Substitutions in a minibinder against a DUF1311 domain-containing protein

Target, a DUF1311 domain-containing protein from Gammaproteobacteria: MRFLLVFNLVLMSFCAQAQEREIPEDCEVLEGWVTVWIDQVRQAREQIINLKMEGQAPDSDLESKYEYVKYESERFSKAFETRCNSQGFQAQN

Starting minibinder, 65 residues: STEEEIAELKAQFAENRAIYDALDDANANGEFGGRYRLYLEKLNAVDDIILDIIAKIQALEAQLA

Predicted structure:
């Protein structure tokens, strides 16, 4: 319950891009965030591709979202592989 | 001709879209086994190729308009 509520509120608050996001120490929680960021990267890229295929340019909000989620996906993925894969932790489920 | 170049680029787009879809399938099937940076590296490389192809198509289509 606690993580689900905080998770949803944080996603809803992305317009305040100055948010500092701590990387969780728990590997299960960290992997969960990695998958969230990867999904967001895929969604943003698909939107950009679809717009460009229609002859349109993404607006600045979409471009900023894409850069942000790409940055976070790389940051969280690196942390997961450094902290969790090096300790023998494998992909869960 | 310009139309022939566009057709070739559209074929390249379809090829790279298939590679993108195959990467998604591989990740969904667990083939990367938690190696998320490797998956992202491959995905981003294909995405960059796709965006470059789209830009070239749009530029050539503008010449025909």
């Amino acid at each position: 319950m606690r993580f689900l509520l905080v998770f949803n509120l944080v996603l809803m608050s992305f317009c305040a891009q100055a948010q500092e996001r701590e990387i969780p120490e728990d590997c299960e929680v960290l992997e969960g965030w990695v998958t969230v960021w990867i999904d967001q990267v895929r969604q943003a890229r698909e939107q950009i591709i679809n717009l460009k295929m229609e002859g349109q340019a993404p607006d600045s909000d979409l471009e900023s979202k894409y850069e942000y989620v790409k940055y976070e996906s790389e940051r969280f993925s690196k942390a997961f592989e450094t902290r969790c894969n090096s300790q023998g932790f494998q992909a869960q489920n | 001709s310009t139309e022939e170049e566009i057709a070739e680029l559209k074929a390249q787009f379809a090829e790279n879209r298939a590679i993108y879809d195959a990467l998604d399938d591989a990740n969904a099937n667990g083939e990367f086994g938690g190696r998320y940076r490797l998956y992202l590296e491959k995905l981003n490389a294909v995405d960059d190729i796709i965006l470059d192809i789209i830009a070239k198509i749009q530029a050539l289509e503008a010449q025909l308009a």

The site is mostly helical. The target offers nonpolar surface around Val34, Ile38 and Phe80 and around Ile49 and Met53, with charged Arg42, Arg45 and Glu46 between them and a polar stretch from Ser73 to Glu81 alongside. The binder lays its second helix across this surface, with further contacts from its first. All structures and effects here are computed predictions, and real binding may differ.

The first mutant puts glutamate in place of binder Tyr39, which rests on target Ile38, and histidine in place of Gln58, which hydrogen-bonds to the backbone of target Lys52. The pair is predicted to destabilize the complex strongly. No reliable binding arrangement emerges, possibly because a charge replaces a ring against nonpolar surface.

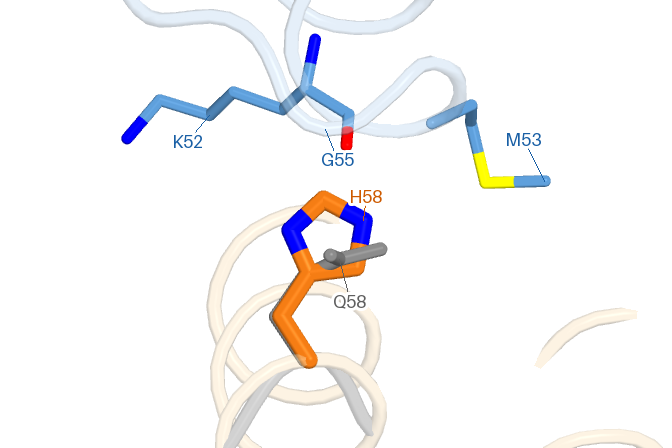
Histidine in place of Gln58, overlaid on the earlier pose near target Lys52, Met53 and Gly55, with the old side chain gray, the new one orange and target residues blue. Dashes in these pictures mark polar contacts in a single prediction; some don't hold up in repeat predictions, and the text doesn't count them.

Histidine in place of Gln58 is next paired with valine in place of Leu51, which lies against target Arg45 and Ile49. Predicted stability is about unchanged, so the starting design stays. His58 keeps the backbone bond and leans on target Lys52, while the shorter Val51 only grazes Arg45 and Lys52. Since histidine is tolerated here, Glu39 is the likelier cause of the previous loss.

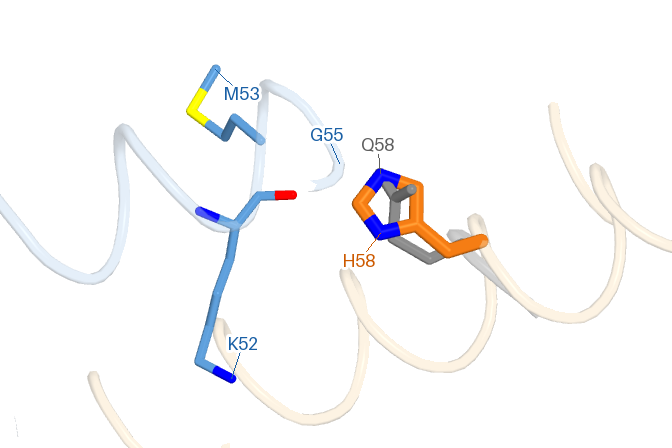
Histidine in place of Gln58, with target Lys52, Met53 and Gly55.

Tyrosine in place of Gln58 changes only the residue bonded to the target's Lys52 backbone. This is predicted to destabilize the complex. The ring settles on target Gly55, which apparently does not repay the lost hydrogen bond, even with a new salt bridge from binder Arg37 to target Glu74.

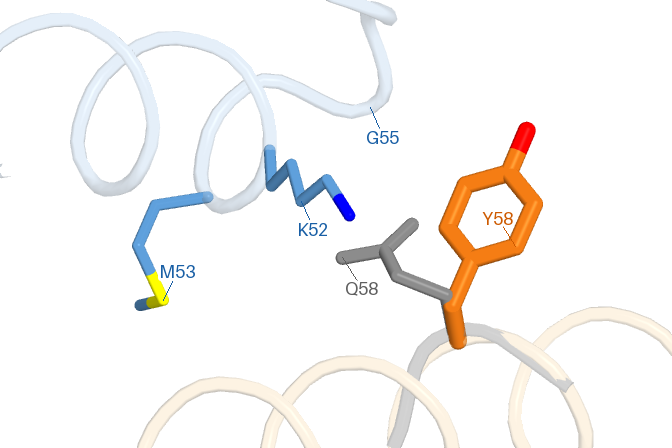
Tyrosine in place of Gln58, with target Lys52, Met53 and Gly55.

Another mutant has alanine in place of Gly33, a loop residue brushing target Ala91, and tyrosine in place of Leu51, which meets target Arg45 and Ile49. The prediction is a less stable complex. Tyr51 contacts target Ile48 and Ile49, Ala33 has no lasting partner, and binder Tyr36 loses its backbone hydrogen bond to target Glu81. Alanine may restrict the loop, or the tyrosine hydroxyl may suit its surroundings poorly.

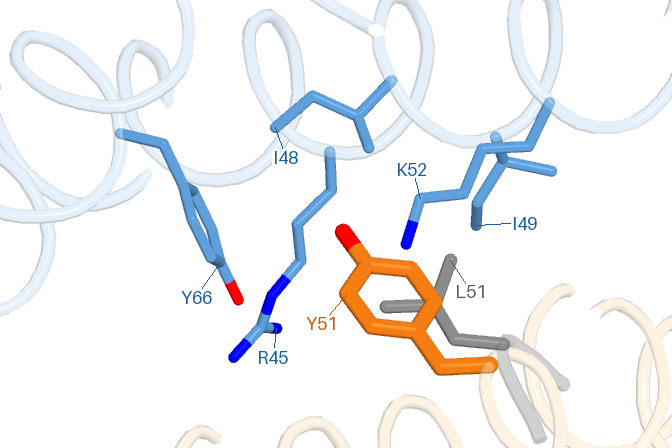
Tyrosine in place of Leu51, with target Arg45, Ile48, Ile49, Lys52 and Tyr66.

Tryptophan in place of Gly33, near target Ala91, comes with valine in place of Tyr36. That tyrosine touches target Glu31, Val34, Thr35, Ile38 and Phe80, and hydrogen-bonds to Glu31 and, through its backbone, Glu81. Severe destabilization is predicted, and the binder cannot be placed with confidence. Valine probably cannot fill the ring's space, though a bulky loop residue could also contribute.

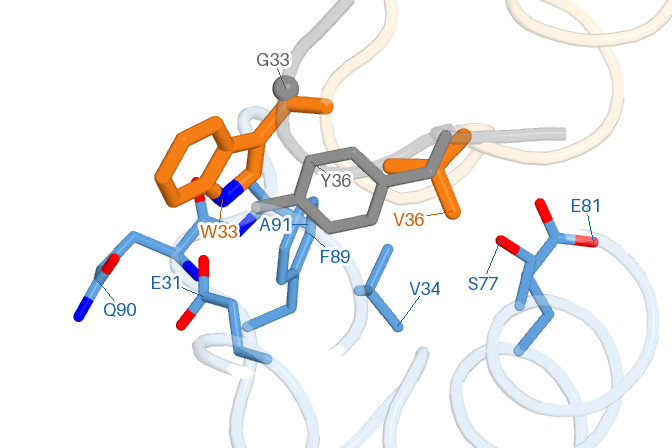
Valine in place of Tyr36 and tryptophan in place of Gly33, with target residues including Glu31, Val34, Glu81 and Ala91.

Next is threonine in place of Arg37, which lies along target Ser77, Lys78 and Glu81 and bonds to Glu81 through its backbone. The substitution is predicted to stabilize the complex, giving a new best design so far. Threonine retains those contacts and adds a side-chain hydrogen bond to Glu81, a plausible source of the gain. Binder Phe13, Tyr20 and Asp24 also pick up packing against target Ile49, Arg45 and Arg42, respectively.

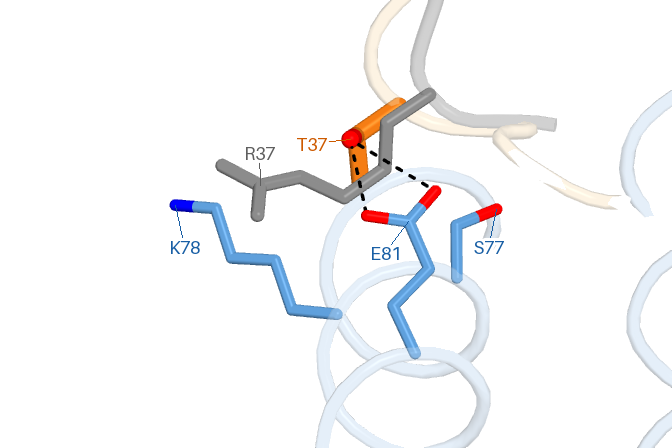
Threonine in place of Arg37, with target Ser77, Lys78 and Glu81.

With Thr37 carried forward, lysine goes in place of Arg17, which forms a salt bridge with target Glu46. Predicted stability falls. Lysine keeps the charge but holds no consistent target contact, suggesting that the bridge needs arginine's reach and broad guanidinium group.

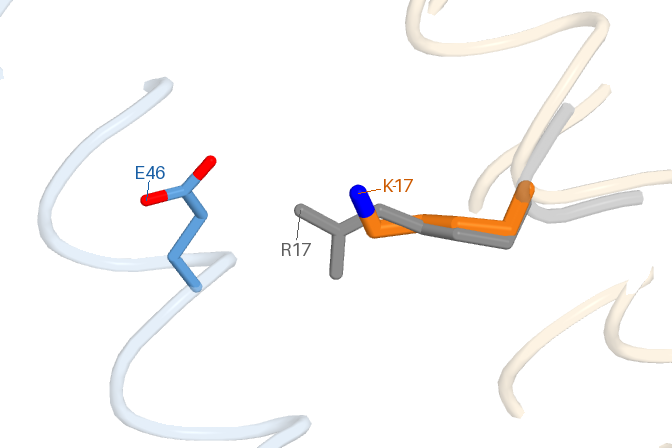
Lysine in place of Arg17, with target Glu46.

Glutamine in place of Tyr20 alters a residue resting on target Arg45. It is predicted to stabilize the complex and joins Thr37 in the best design so far. Gln20 still meets Arg45, binder Asp24 gains a salt bridge to it, and binder Arg17 reaches target Ile49. The slimmer side chain may let its neighbors settle in, outweighing a lost bond from binder Asn44 to Arg45 and the closer approach of Arg17 to that like charge.

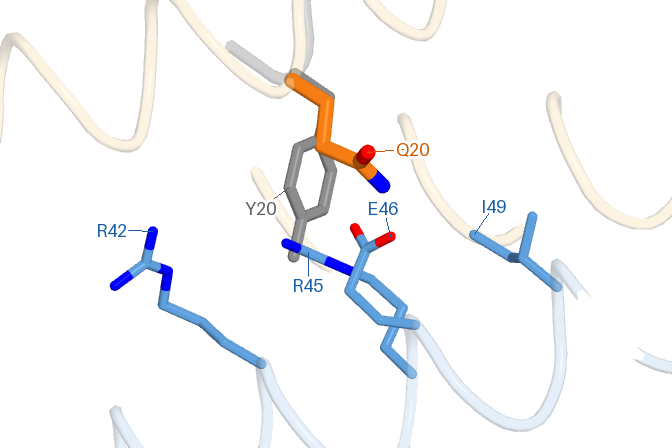
Glutamine in place of Tyr20, with target Arg42, Arg45, Glu46 and Ile49.

On that background, lysine goes in place of Tyr36, whose side chain contacts target Glu31, Val34, Ile38 and Phe80. This mutant is predicted to destabilize the complex. Lysine preserves the backbone bond to target Glu81 and reaches Val34 and Ile38, but gives up Glu31 and Phe80. A flexible chain seems a poor substitute for a ring tipped with a hydroxyl.

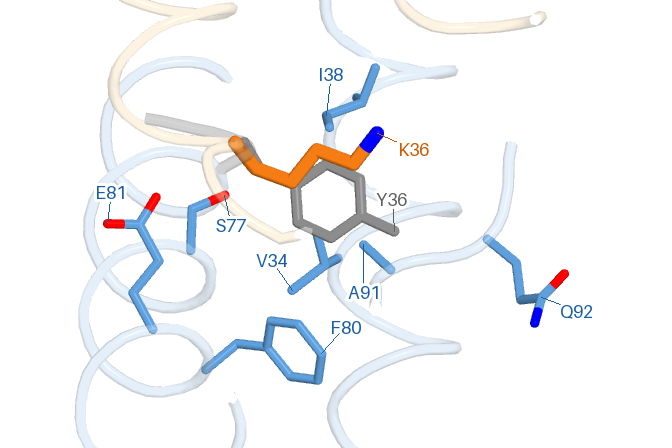
Lysine in place of Tyr36, with target residues including Val34, Ile38, Phe80 and Glu81.

Tyrosine in place of Thr37, the hydrogen-bond partner of target Glu81, is combined with arginine in place of Leu40, which now sits against target Ser73 and Glu74. Together they are predicted to destabilize the complex greatly. Tyr37 meets target Glu74 and Ser77, and Arg40 bonds to Ser73, but binder positions 36 and 37 lose their hydrogen bonds to Glu81. Either larger residue could be displacing this end of the helix.

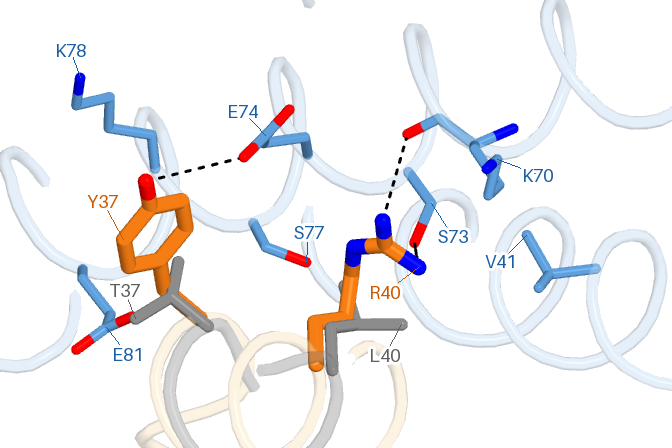
Tyrosine in place of Thr37 and arginine in place of Leu40, with target residues including Ser73, Glu74, Ser77 and Glu81.

Tyrosine in place of Leu38, which just brushes target Glu81, leaves predicted stability much the same and is not kept. The new contact is equally faint, probably because this position points mostly away from the target.

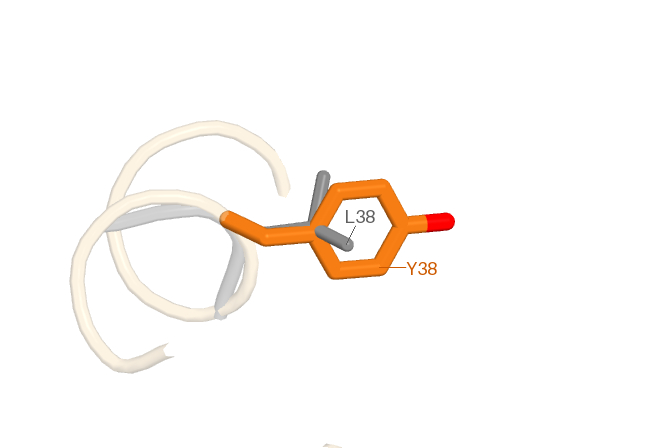
Tyrosine in place of Leu38, with no target residue near enough to draw.

Tyrosine in place of Leu40, beside target Ser73 and Glu74, accompanies alanine in place of Leu43, which skims target Arg45. The combination is predicted to destabilize the complex. Tyr40 touches target Ile38, Val41 and Ser73 and hydrogen-bonds to the serine, while Ala43 falls out of steady contact. These contacts do not readily explain the loss.

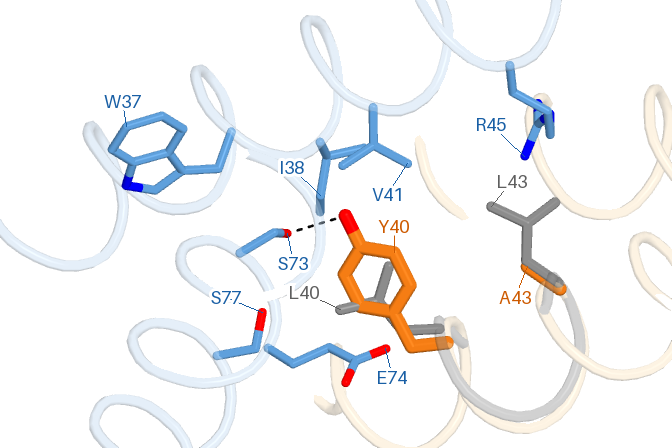
Tyrosine in place of Leu40 and alanine in place of Leu43, with target residues including Ile38, Val41, Arg45 and Ser73.

Arginine in place of Asp24 changes the salt-bridge partner of target Arg42 and Arg45. Predicted stability drops sharply. The binder adopts a different pose, with Arg24 paired to target Glu46, most likely because the target arginines repel the reversed charge.

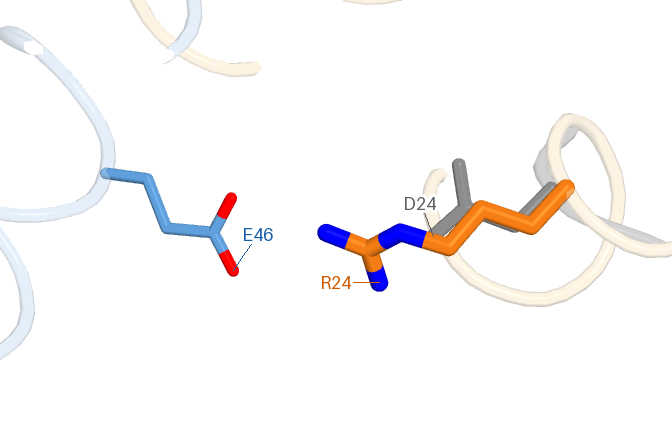
Arginine in place of Asp24, with target Glu46 and the old binder overlaid on the new pose.

Leucine in place of Arg35, a loop residue lightly touching target Glu81 and Asn85, comes with isoleucine in place of Leu43, at the edge of target Arg45. The complex is predicted to be about as stable as before, and neither is retained. Leu35 rests on Glu81 and Ile43 remains marginal, so both positions look peripheral.

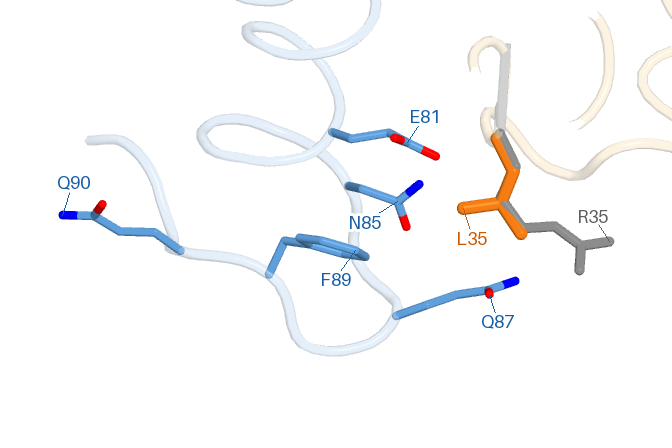
Leucine in place of Arg35, with target residues including Glu81, Asn85 and Gln87.

Isoleucine in place of Phe13, whose ring spans target Ile49 and Met53, is predicted to destabilize the complex strongly. Isoleucine reaches only Met53. Binder Arg17 also leaves Ile49, and binder Gln58 loses a bond to the Met53 backbone, so the ring may help seat the whole region.

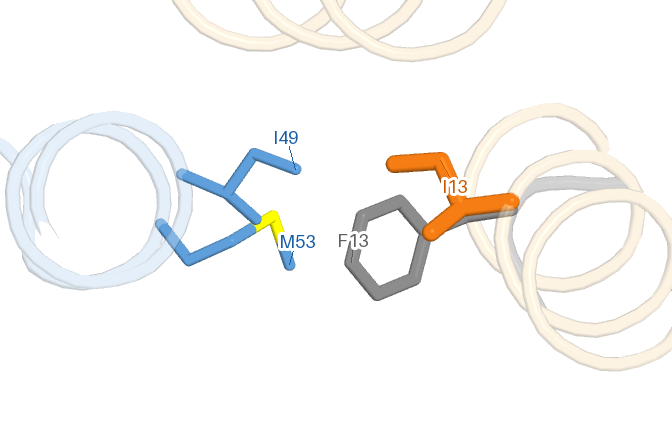
Isoleucine in place of Phe13, with target Ile49 and Met53.

Phenylalanine in place of Leu51, now only loosely touching target Ile48, Ile49 and Lys52, is paired with lysine in place of Glu61, which has no regular target partner. This mutant is predicted to stabilize the complex, and both substitutions are kept. Phe51 packs against those same residues, while Lys61 merely grazes target Met53. Fuller nonpolar packing is a plausible reason, but neither substitution is tested alone.

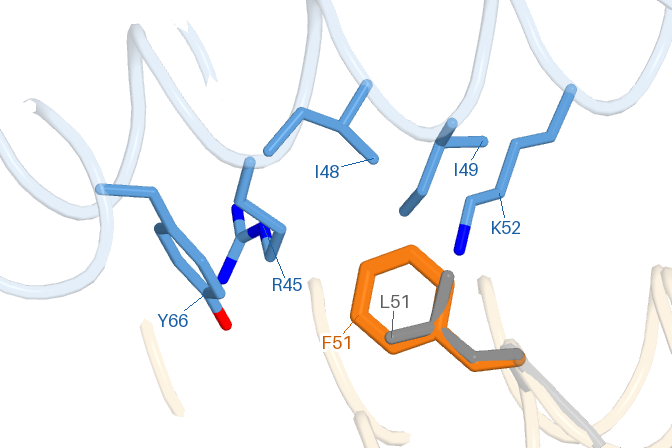
Phenylalanine in place of Leu51, with target Arg45, Ile48, Ile49, Lys52 and Tyr66.

The best design overall carries Gln20, Thr37, Phe51 and Lys61. Its interface is confidently modelled, and its complex is predicted to be far more stable than the starting one.

Final sequence: STEEEIAELKAQFAENRAIQDALDDANANGEFGGRYTLYLEKLNAVDDIIFDIIAKIQALKAQLA

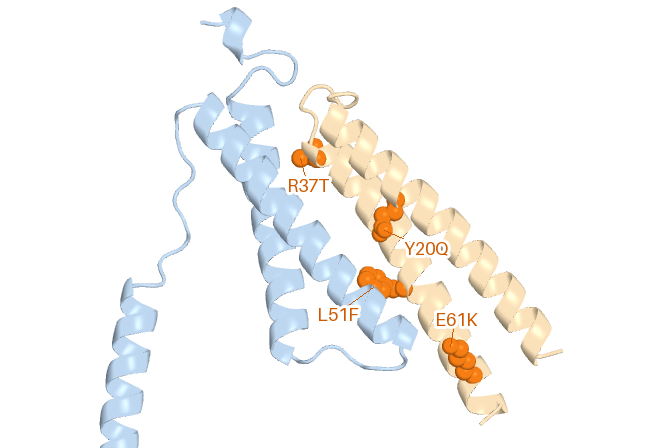
The whole final complex, with the target pale blue, the binder pale orange and side chains that differ from the start as orange spheres.

The predictions favor a binder with aromatic rings on the target's nonpolar patches: Phe13 over Ile49 and Met53, Tyr36 over Val34, Ile38 and Phe80 with a hydrogen bond to Glu31, and probably Phe51 against Ile48 and Ile49. Between the patches they favor matched charges, with binder Asp24 facing target Arg42 and Arg45, binder Arg17 reaching target Glu46, and glutamine rather than tyrosine at binder position 20. Position 37 does best with a small hydrogen-bonding residue for target Glu81, and position 58 with a donor for the Lys52 backbone.

They disfavor a positive charge at binder position 24, lysine at 17, tyrosine at 58 and loss of the rings at 13 or 36. Less certainly, because these come in pairs, they also argue against glutamate at 39, replacing Gly33, and bulkier residues at 37 and 40.